# Editing a minibinder against a Vibrio ParB/Srx family protein

The target is a ParB/Srx family N-terminal domain-containing protein from Vibrio.

Target sequence: SALLLTLLTTLSTSTWAVELTQVHQGEVISVTLSELKPTQPSVGYDQIYYKLGRYQHDAEKQFDEICEANGQKGVSKFDAQSQPAVATSFQCKEPVGTERQDMKTVVIAPNNQLYLTDGHHTFNTFWHMDGGGSAFPIHVLVDKDYRARST

Starting minibinder: MWNWNLDSYHEYDFGYELFNFNDPIERKLFRDQRKERRKYEKRFKRYRREGKSDLEFYKLLKPLRKRLRKILERYSKKLSSKKLRKLRKQLED

Predicted complex (target, then binder):
Amino acid sequence: SALLLTLLTTLSTSTWAVELTQVHQGEVISVTLSELKPTQPSVGYDQIYYKLGRYQHDAEKQFDEICEANGQKGVSKFDAQSQPAVATSFQCKEPVGTERQDMKTVVIAPNNQLYLTDGHHTFNTFWHMDGGGSAFPIHVLVDKDYRARST
Amino acid sequence: MWNWNLDSYHEYDFGYELFNFNDPIERKLFRDQRKERRKYEKRFKRYRREGKSDLEFYKLLKPLRKRLRKILERYSKKLSSKKLRKLRKQLED
């Protein structure tokens, strides 16, 4: 006799959310900033406003910090046509995820939501900077997956 | 959800991400840096109301960040190397 699994389990996902059914702890994933929920407001006005002006003062710093947050160490090449949100418009020193210690971290909550656990001021800066915004693409490191911790 | 009102940002800005408030050294460092930030708070709020540019904020805040780095270095021998590296990174130029 066949003891077939009759339990239908459907994962609820939204069309704007990162598809999480195949994502596990330790993986690097691509998200937009709007897909992340903060765990606490821990941003300093001096850090955010300083960085916004710092990027206007020196565009190399802006691209350098974007590369660093993606685990790519820093920027190696950009020009006047480069756009912060368009990864193919500039070059970083290393592939995405090479320097994992520099990447910002998230956890996956039981409600299938991504919560940011590190990098609140950096991502707030990327949200508000020229060339940034809520749809700004970034890579994060999945620190914990609380969906599966019942085992 | 990222669009927090910047006018109402609170003094916990380096809090849970950066500081272990159970550590008395880190509490004192946080408080010393907070005192320095408060010296700029009135001008910062005025710049916000006046709609100053990003570059004008950069100019206003650059000396504050130098002061915060100096305060951090007073604690450098009392902090773990991992904590010190993280705090230095947050204040780099």
């Amino acid at each position: 006799s066949a003891l077939l699994l009759t339990l239908l389990t459907t994962l609820s996902t939204s069309t704007w959310a990162v598809e999480l059914t195949q994502v596990h702890q330790g993986e690097v994933i691509s998200v937009t900033l709007s897909e992340l929920k903060p765990t606490q407001p821990s941003v300093g006005y001096d850090q955010i406003y300083y960085k916004l002006g710092r990027y206007q003062h020196d565009a190399e710093k802006q691209f350098d910090e974007i590369c660093e947050a993606n685990g790519q160490k820093g920027v190696s090449k950009f020009d006047a046509q480069s756009q912060p949100a368009v990864a193919t418009s500039f070059q970083c020193k290393e592939p995405v995820g090479t320097e994992r210690q520099d990447m910002k971290t998230v956890v996956i909550a039981p409600n299938n939501q991504l919560y940011l656990t590190d990098g609140h001021h950096t991502f707030n800066t990327f949200w508000h900077m020229d060339g940034g915004g809520s749809a700004f693409p970034i890579h994060v490191l999945v620190d914990k997956d609380y969906r599966a911790r019942s085992t | 959800m990222w669009n927090w009102n910047l006018d109402s940002y609170h003094e916990y800005d380096f809090g849970y991400e950066l500081f272990n408030f159970n550590d008395p050294i880190e509490r004192k460092l946080f408080r010393d840096q907070r005192k320095e930030r408060r010296k700029y708070e009135k001008r910062f709020k005025r710049y916000r109301r006046e709609g100053k540019s990003d570059l004008e904020f950069y100019k206003l805040l650059k000396p504050l960040r130098k002061r915060l780095r100096k305060i951090l270095e007073r604690y450098s021998k009392k902090l773990s190397s991992k904590k010190l590296r993280k705090l230095r990174k947050q204040l780099e130029d």

All structures and binding outcomes here are computed predictions, not assay results.

## Step 1: p.Leu55Tyr

Problem: Is p.Leu55Tyr, in the binder's helix 2, an upgrade?

Solution: No, a predicted downgrade. Leu55 rests against target Gln56 and His57. Tyrosine keeps the His57 contact but trades packing on Gln56 for a backbone hydrogen bond, suggesting that leucine fits better. The starting design remains the current lead.

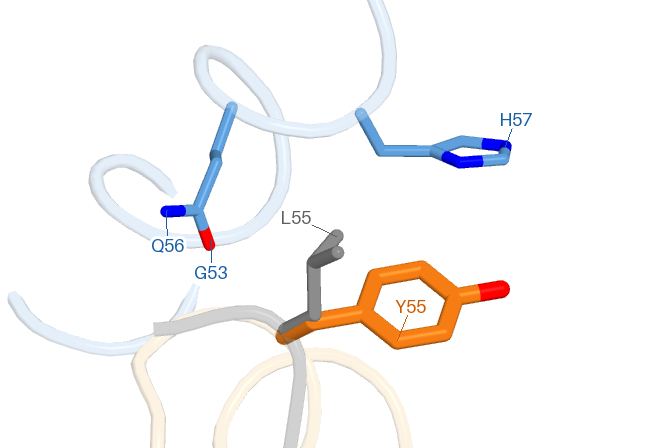
Binder p.Leu55Tyr beside target Gly53, Gln56 and His57, with the old side chain gray, the new one orange and target residues blue. Only one of the repeated predictions is pictured each time, with dashes for its possible hydrogen bonds; a bond that most other predictions lack is treated as absent in the text.

## Step 2: p.Glu41Lys

Problem: Is the helix 1 variant p.Glu41Lys worth synthesizing for tighter binding?

Solution: Probably not; predicted binding looks unchanged. Both side chains only graze target Tyr45, which may be why reversing the charge matters little. Glu41 stays.

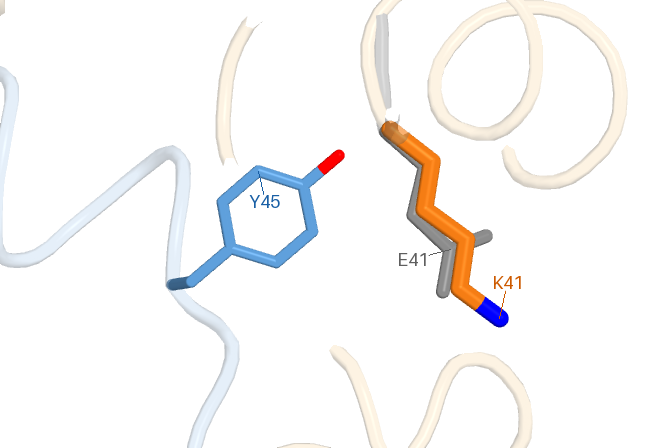
Binder p.Glu41Lys near target Tyr45.

## Step 3: p.Phe57Val

Problem: Does p.Phe57Val, in helix 2, gain or lose affinity?

Solution: Neither; predicted affinity holds about level. Valine gives up phenylalanine's packing on target Tyr49, and the binder shifts. Binder Leu61 loses its packing too, but new contacts, including a salt bridge from binder Arg85 to target Glu68, may compensate. Phe57 stays.

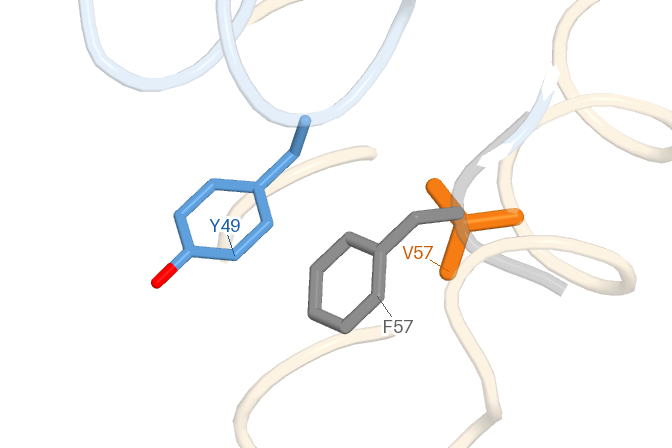
Binder p.Phe57Val near target Tyr49.

## Step 4: p.Arg48Met

Problem: Does p.Arg48Met, in helix 1, strengthen, weaken or preserve binding?

Solution: It preserves it, by this estimate. Arginine both lies against target Tyr49 and hydrogen-bonds to it. Methionine keeps only the packing, so the hydrogen bond seems dispensable. The edit is not carried forward.

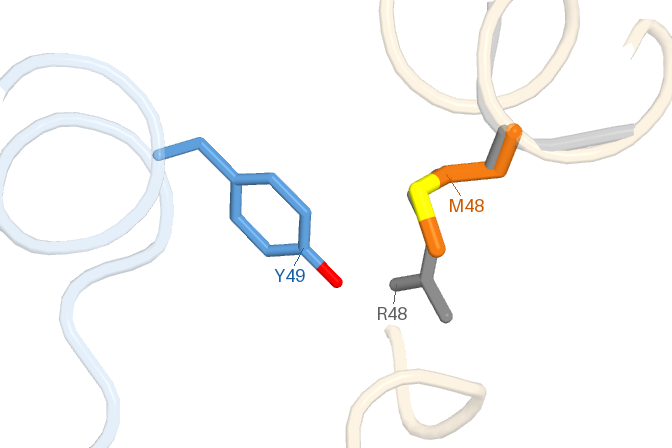
Binder p.Arg48Met beside target Tyr49.

## Step 5: p.Tyr40Trp

Problem: Is there any binding penalty from p.Tyr40Trp, in helix 1?

Solution: None is predicted, and no bonus either. Tyrosine merely brushes target Tyr45, and tryptophan finds no lasting contact, so the larger ring apparently goes unused. Tyr40 stays.

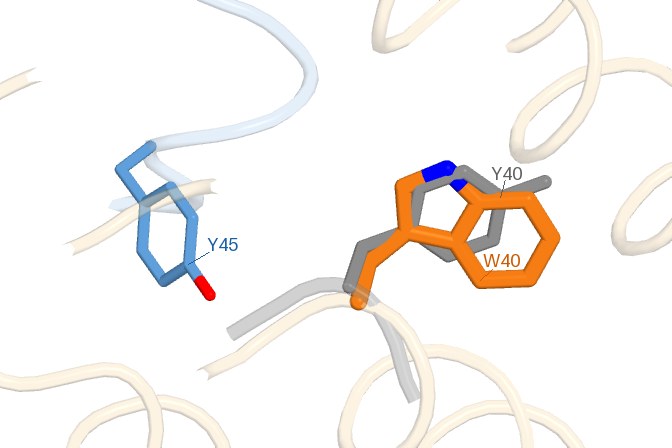
Binder p.Tyr40Trp near target Tyr45.

## Step 6: p.Arg65Phe

Problem: Should p.Arg65Phe, in helix 2, be a priority when choosing binders to make?

Solution: Yes; predicted binding rises. Arginine touches target Tyr50 but puts a positive charge near target Lys51. Phenylalanine removes that charge and spreads across target Asp46, Gln47 and Tyr50. Broader packing and less repulsion plausibly both help. This variant becomes the current lead.

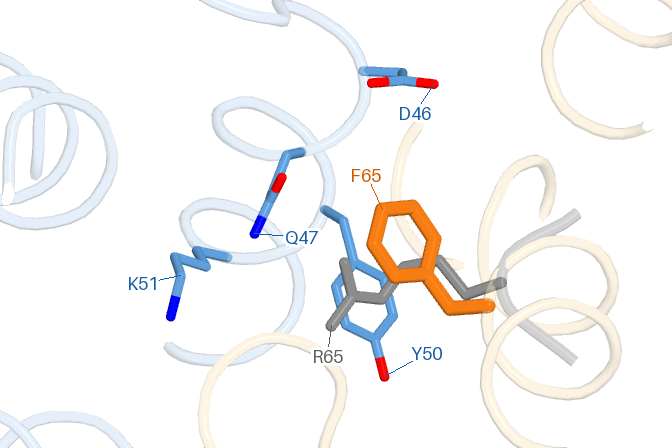
Binder p.Arg65Phe among target Asp46, Gln47, Tyr50 and Lys51.

## Step 7: p.Arg37His

Problem: Is p.Arg37His, in helix 1, an upgrade?

Solution: No, a large predicted downgrade. In the current lead, Arg37 forms a salt bridge with target Asp46 and a hydrogen bond with target Gln47. Histidine, shorter and mostly neutral, manages only a hydrogen bond to Asp46. The lost charge pairing is a likely cause, and Arg37 stays.

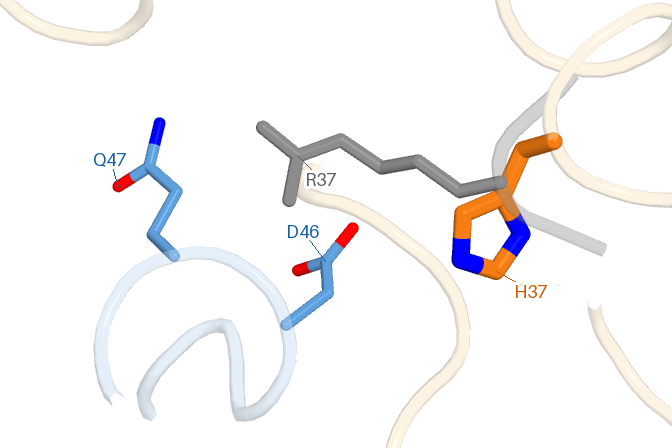
Binder p.Arg37His beside target Asp46 and Gln47.

## Step 8: p.Phe65Leu

Problem: Is p.Phe65Leu worth synthesizing for tighter binding?

Solution: No, it is predicted to bind far worse. Leucine still meets target Tyr50 but loses target Asp46 and Gln47. Being hydrophobic is apparently not enough without the ring's reach. Phe65 stays.

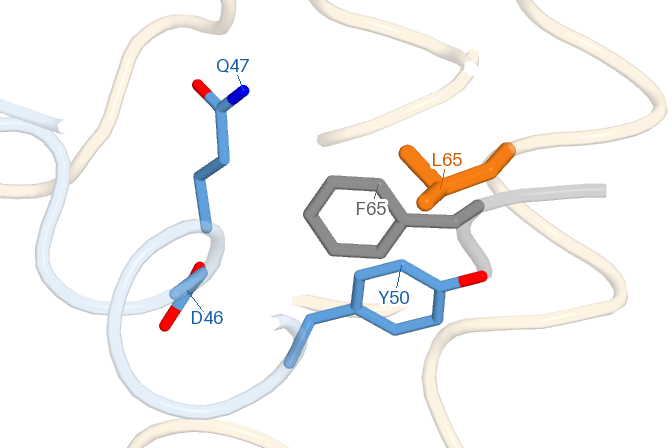
Binder p.Phe65Leu beside target Asp46, Gln47 and Tyr50.

## Step 9: p.Leu64Trp

Problem: Does p.Leu64Trp, in helix 2, gain or lose affinity?

Solution: It loses a great deal of predicted affinity. Leucine lightly touches target Asp46, whereas tryptophan hydrogen-bonds to it. However, binder Phe14 loses its packing on Asp46, and binder Glu17 loses a hydrogen bond to the backbone of target His120. The bulky ring may disturb the surrounding fit. Leu64 stays.

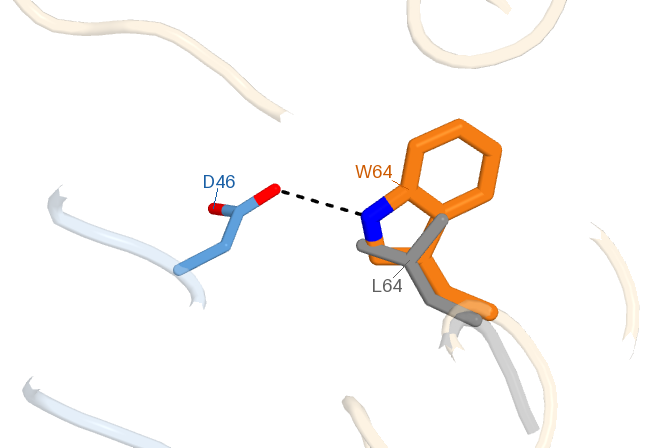
Binder p.Leu64Trp beside target Asp46.

## Step 10: p.Leu55Tyr

Problem: With Phe65 in place, does p.Leu55Tyr strengthen, weaken or preserve binding?

Solution: It weakens it sharply, by this estimate. Tyrosine again swaps packing on target Gln56 for a backbone hydrogen bond. This time binder Glu92 also loses its bonds to target Tyr50 and Arg54, perhaps deepening the drop. Leu55 stays.

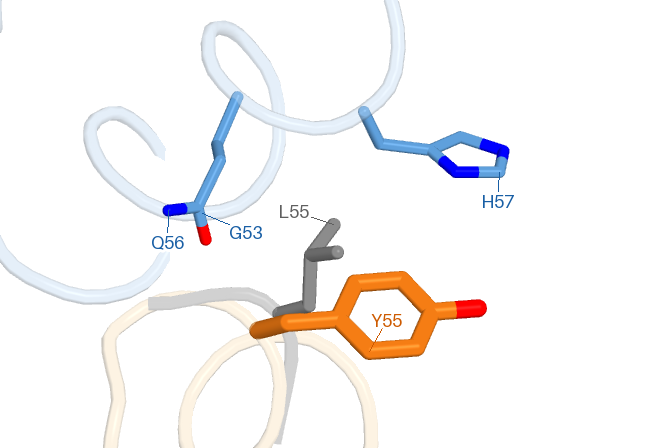
Binder p.Leu55Tyr beside target Gly53, Gln56 and His57.

## Step 11: p.Tyr58Asp

Problem: Is there any binding penalty from p.Tyr58Asp, in helix 2?

Solution: Yes, a penalty is predicted. Tyrosine covers target Tyr50, Gly53, Arg54 and His57. Aspartate adds a hydrogen bond to His57 but no longer reaches Tyr50 or Arg54. Coverage seems to matter more than the new bond, and Tyr58 stays.

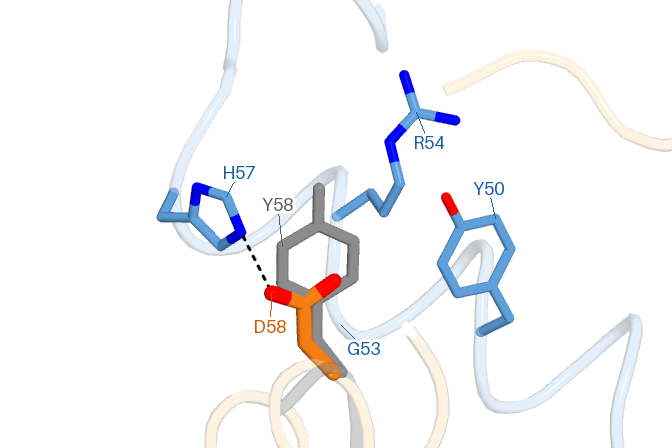
Binder p.Tyr58Asp among target Tyr50, Gly53, Arg54 and His57.

## Step 12: p.Phe65Ser

Problem: Should p.Phe65Ser be a priority?

Solution: No; predicted binding falls. Small, polar serine retains contact with target Tyr50 but, like leucine, misses target Asp46 and Gln47. This again points to the ring's breadth, and Phe65 stays.

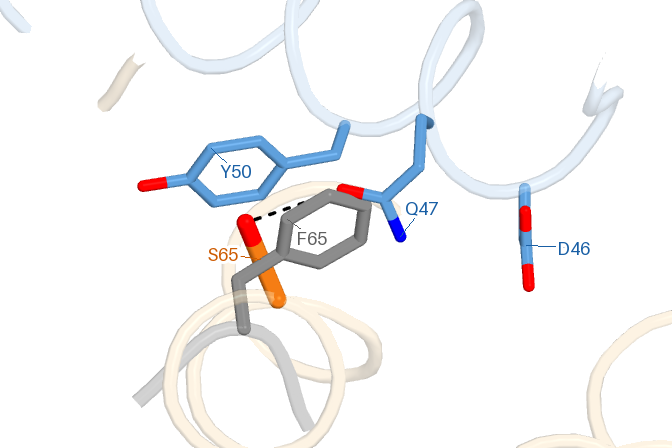
Binder p.Phe65Ser beside target Asp46, Gln47 and Tyr50.

## Step 13: p.Asp54Pro

Problem: Is p.Asp54Pro, near the start of helix 2, an upgrade?

Solution: Yes, a predicted upgrade. Both residues sit against target Leu52 and Gln56, so the local contacts do not explain it. Proline may steady the helix's first turn or suit Leu52 better than a charged group does. Binder Glu17 also gains contacts with target Gln40 and Gly119. The current lead now carries p.Asp54Pro/p.Arg65Phe.

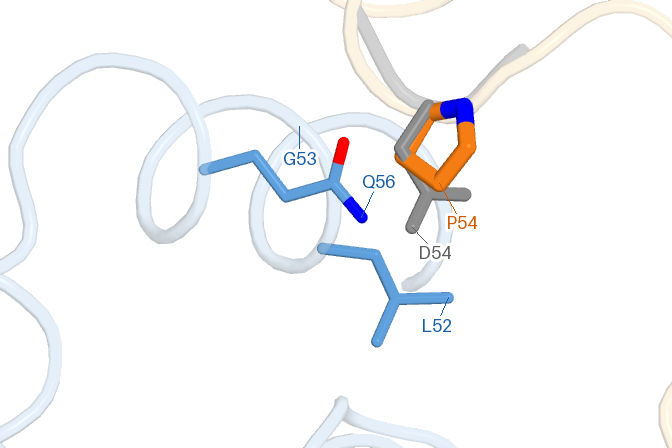
Binder p.Asp54Pro beside target Leu52, Gly53 and Gln56.

## Step 14: p.Phe65Arg

Problem: With Pro54 in place, is p.Phe65Arg worth synthesizing for tighter binding?

Solution: No, it is expected to bind much worse. The restored arginine keeps target Tyr50, gives up target Asp46 and Gln47, and brings its charge near target Arg54. Lost packing and repulsion probably combine. Phe65 stays.

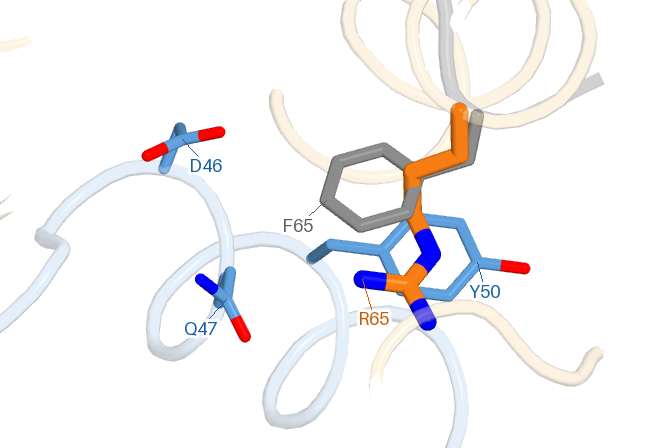
Binder p.Phe65Arg beside target Asp46, Gln47 and Tyr50.

## Step 15: p.Glu92Lys

Problem: Does p.Glu92Lys, in the binder's C-terminal tail, gain or lose affinity?

Solution: Neither; predicted affinity is about the same. Backbone hydrogen bonds to target Tyr50 and Arg54 persist. Lysine turns an unfavorable pairing with target Glu68 into a salt bridge, but trades packing on Arg54 for a like-charge encounter. These effects may cancel. Glu92 stays.

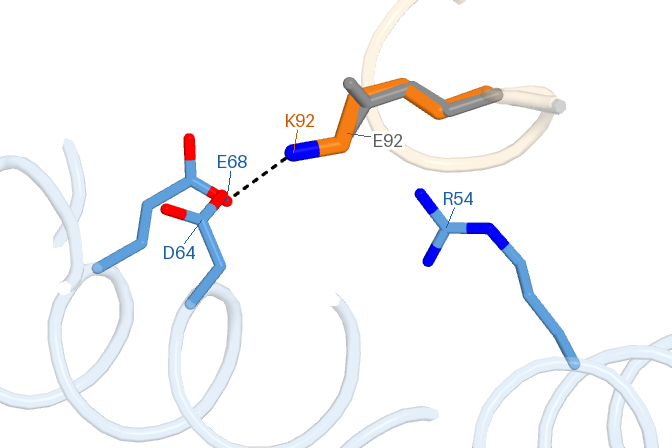
Binder p.Glu92Lys near target Arg54, Asp64 and Glu68.

## Step 16: p.Phe65Leu

Problem: With Pro54 in place, does p.Phe65Leu strengthen, weaken or preserve binding?

Solution: It weakens it, by this estimate. Leucine again keeps only target Tyr50, and here the binder shifts. A new salt bridge between binder Arg48 and target Asp46 apparently cannot make up for the missing ring. Phe65 stays.

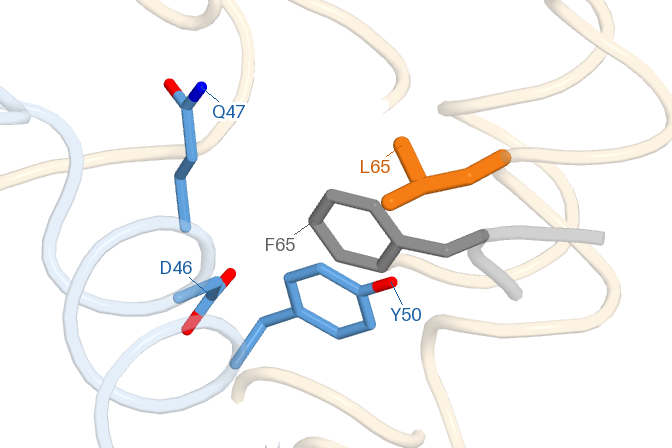
Binder p.Phe65Leu beside target Asp46, Gln47 and Tyr50.

## Step 17: p.Glu17Gln

Problem: Is there any binding penalty from p.Glu17Gln, in the binder's N-terminal loop?

Solution: None is predicted, and no bonus either. Glutamate hydrogen-bonds to target Gln40, Gly119, His120 and His121, but lies near the negative target Asp118. Glutamine keeps only packing on Gln40. Relief from repulsion may offset the lost bonds, though that is uncertain. Glu17 stays.

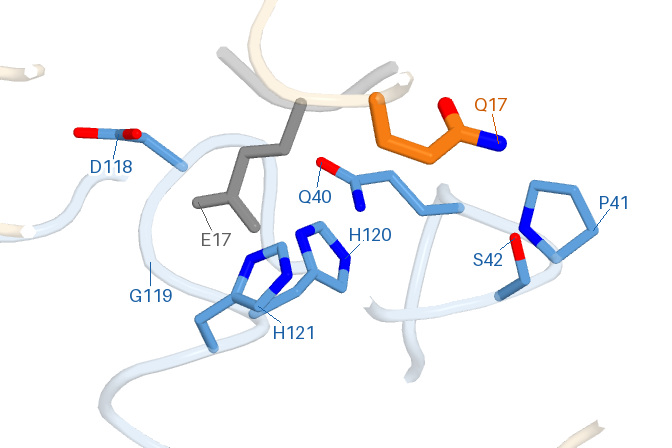
Binder p.Glu17Gln near target Gln40, Pro41, Ser42, Asp118, Gly119, His120 and His121.

## The final design

The best design overall carries p.Asp54Pro/p.Arg65Phe. It is predicted to bind better than the start, and its interface is modelled with confidence.

Final sequence: MWNWNLDSYHEYDFGYELFNFNDPIERKLFRDQRKERRKYEKRFKRYRREGKSPLEFYKLLKPLFKRLRKILERYSKKLSSKKLRKLRKQLED

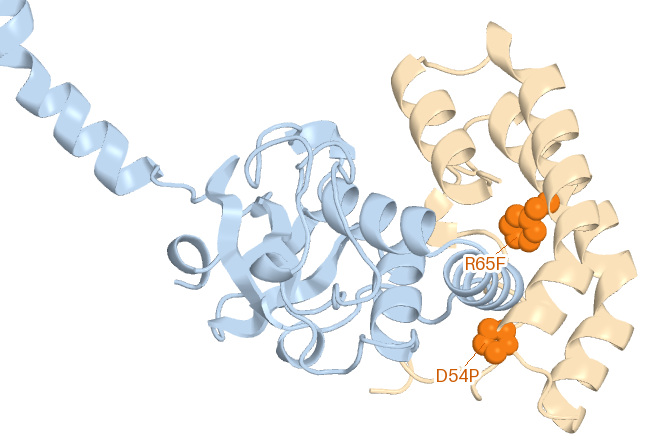
The final complex, with the target pale blue, the binder pale orange and the side chains that differ from the start as orange spheres.

## What this target wants from a binder

The predictions favor broad packing along the target helix that runs from Tyr45 to His57. On the binder, that means phenylalanine at 65 to span target Asp46, Gln47 and Tyr50, tyrosine at 58 to cover the surface from target Tyr50 to His57, and leucine at 55 against target Gln56 and His57. They also favor proline at binder position 54 and arginine at 37, paired with target Asp46. Binder Phe44 and Leu61 pack on the same helix, though neither is edited here.

Binder positions 17, 40, 41, 48, 57 and 92 each tolerate the one substitution tried, with no predicted gain.

The predictions argue against leucine, serine or arginine at binder position 65, and against histidine at 37. They also disfavor tyrosine at 55, aspartate at 58 and tryptophan at 64. Each of those last three adds a hydrogen bond yet lowers predicted binding, so a new bond appears to be a poor trade when it costs existing packing.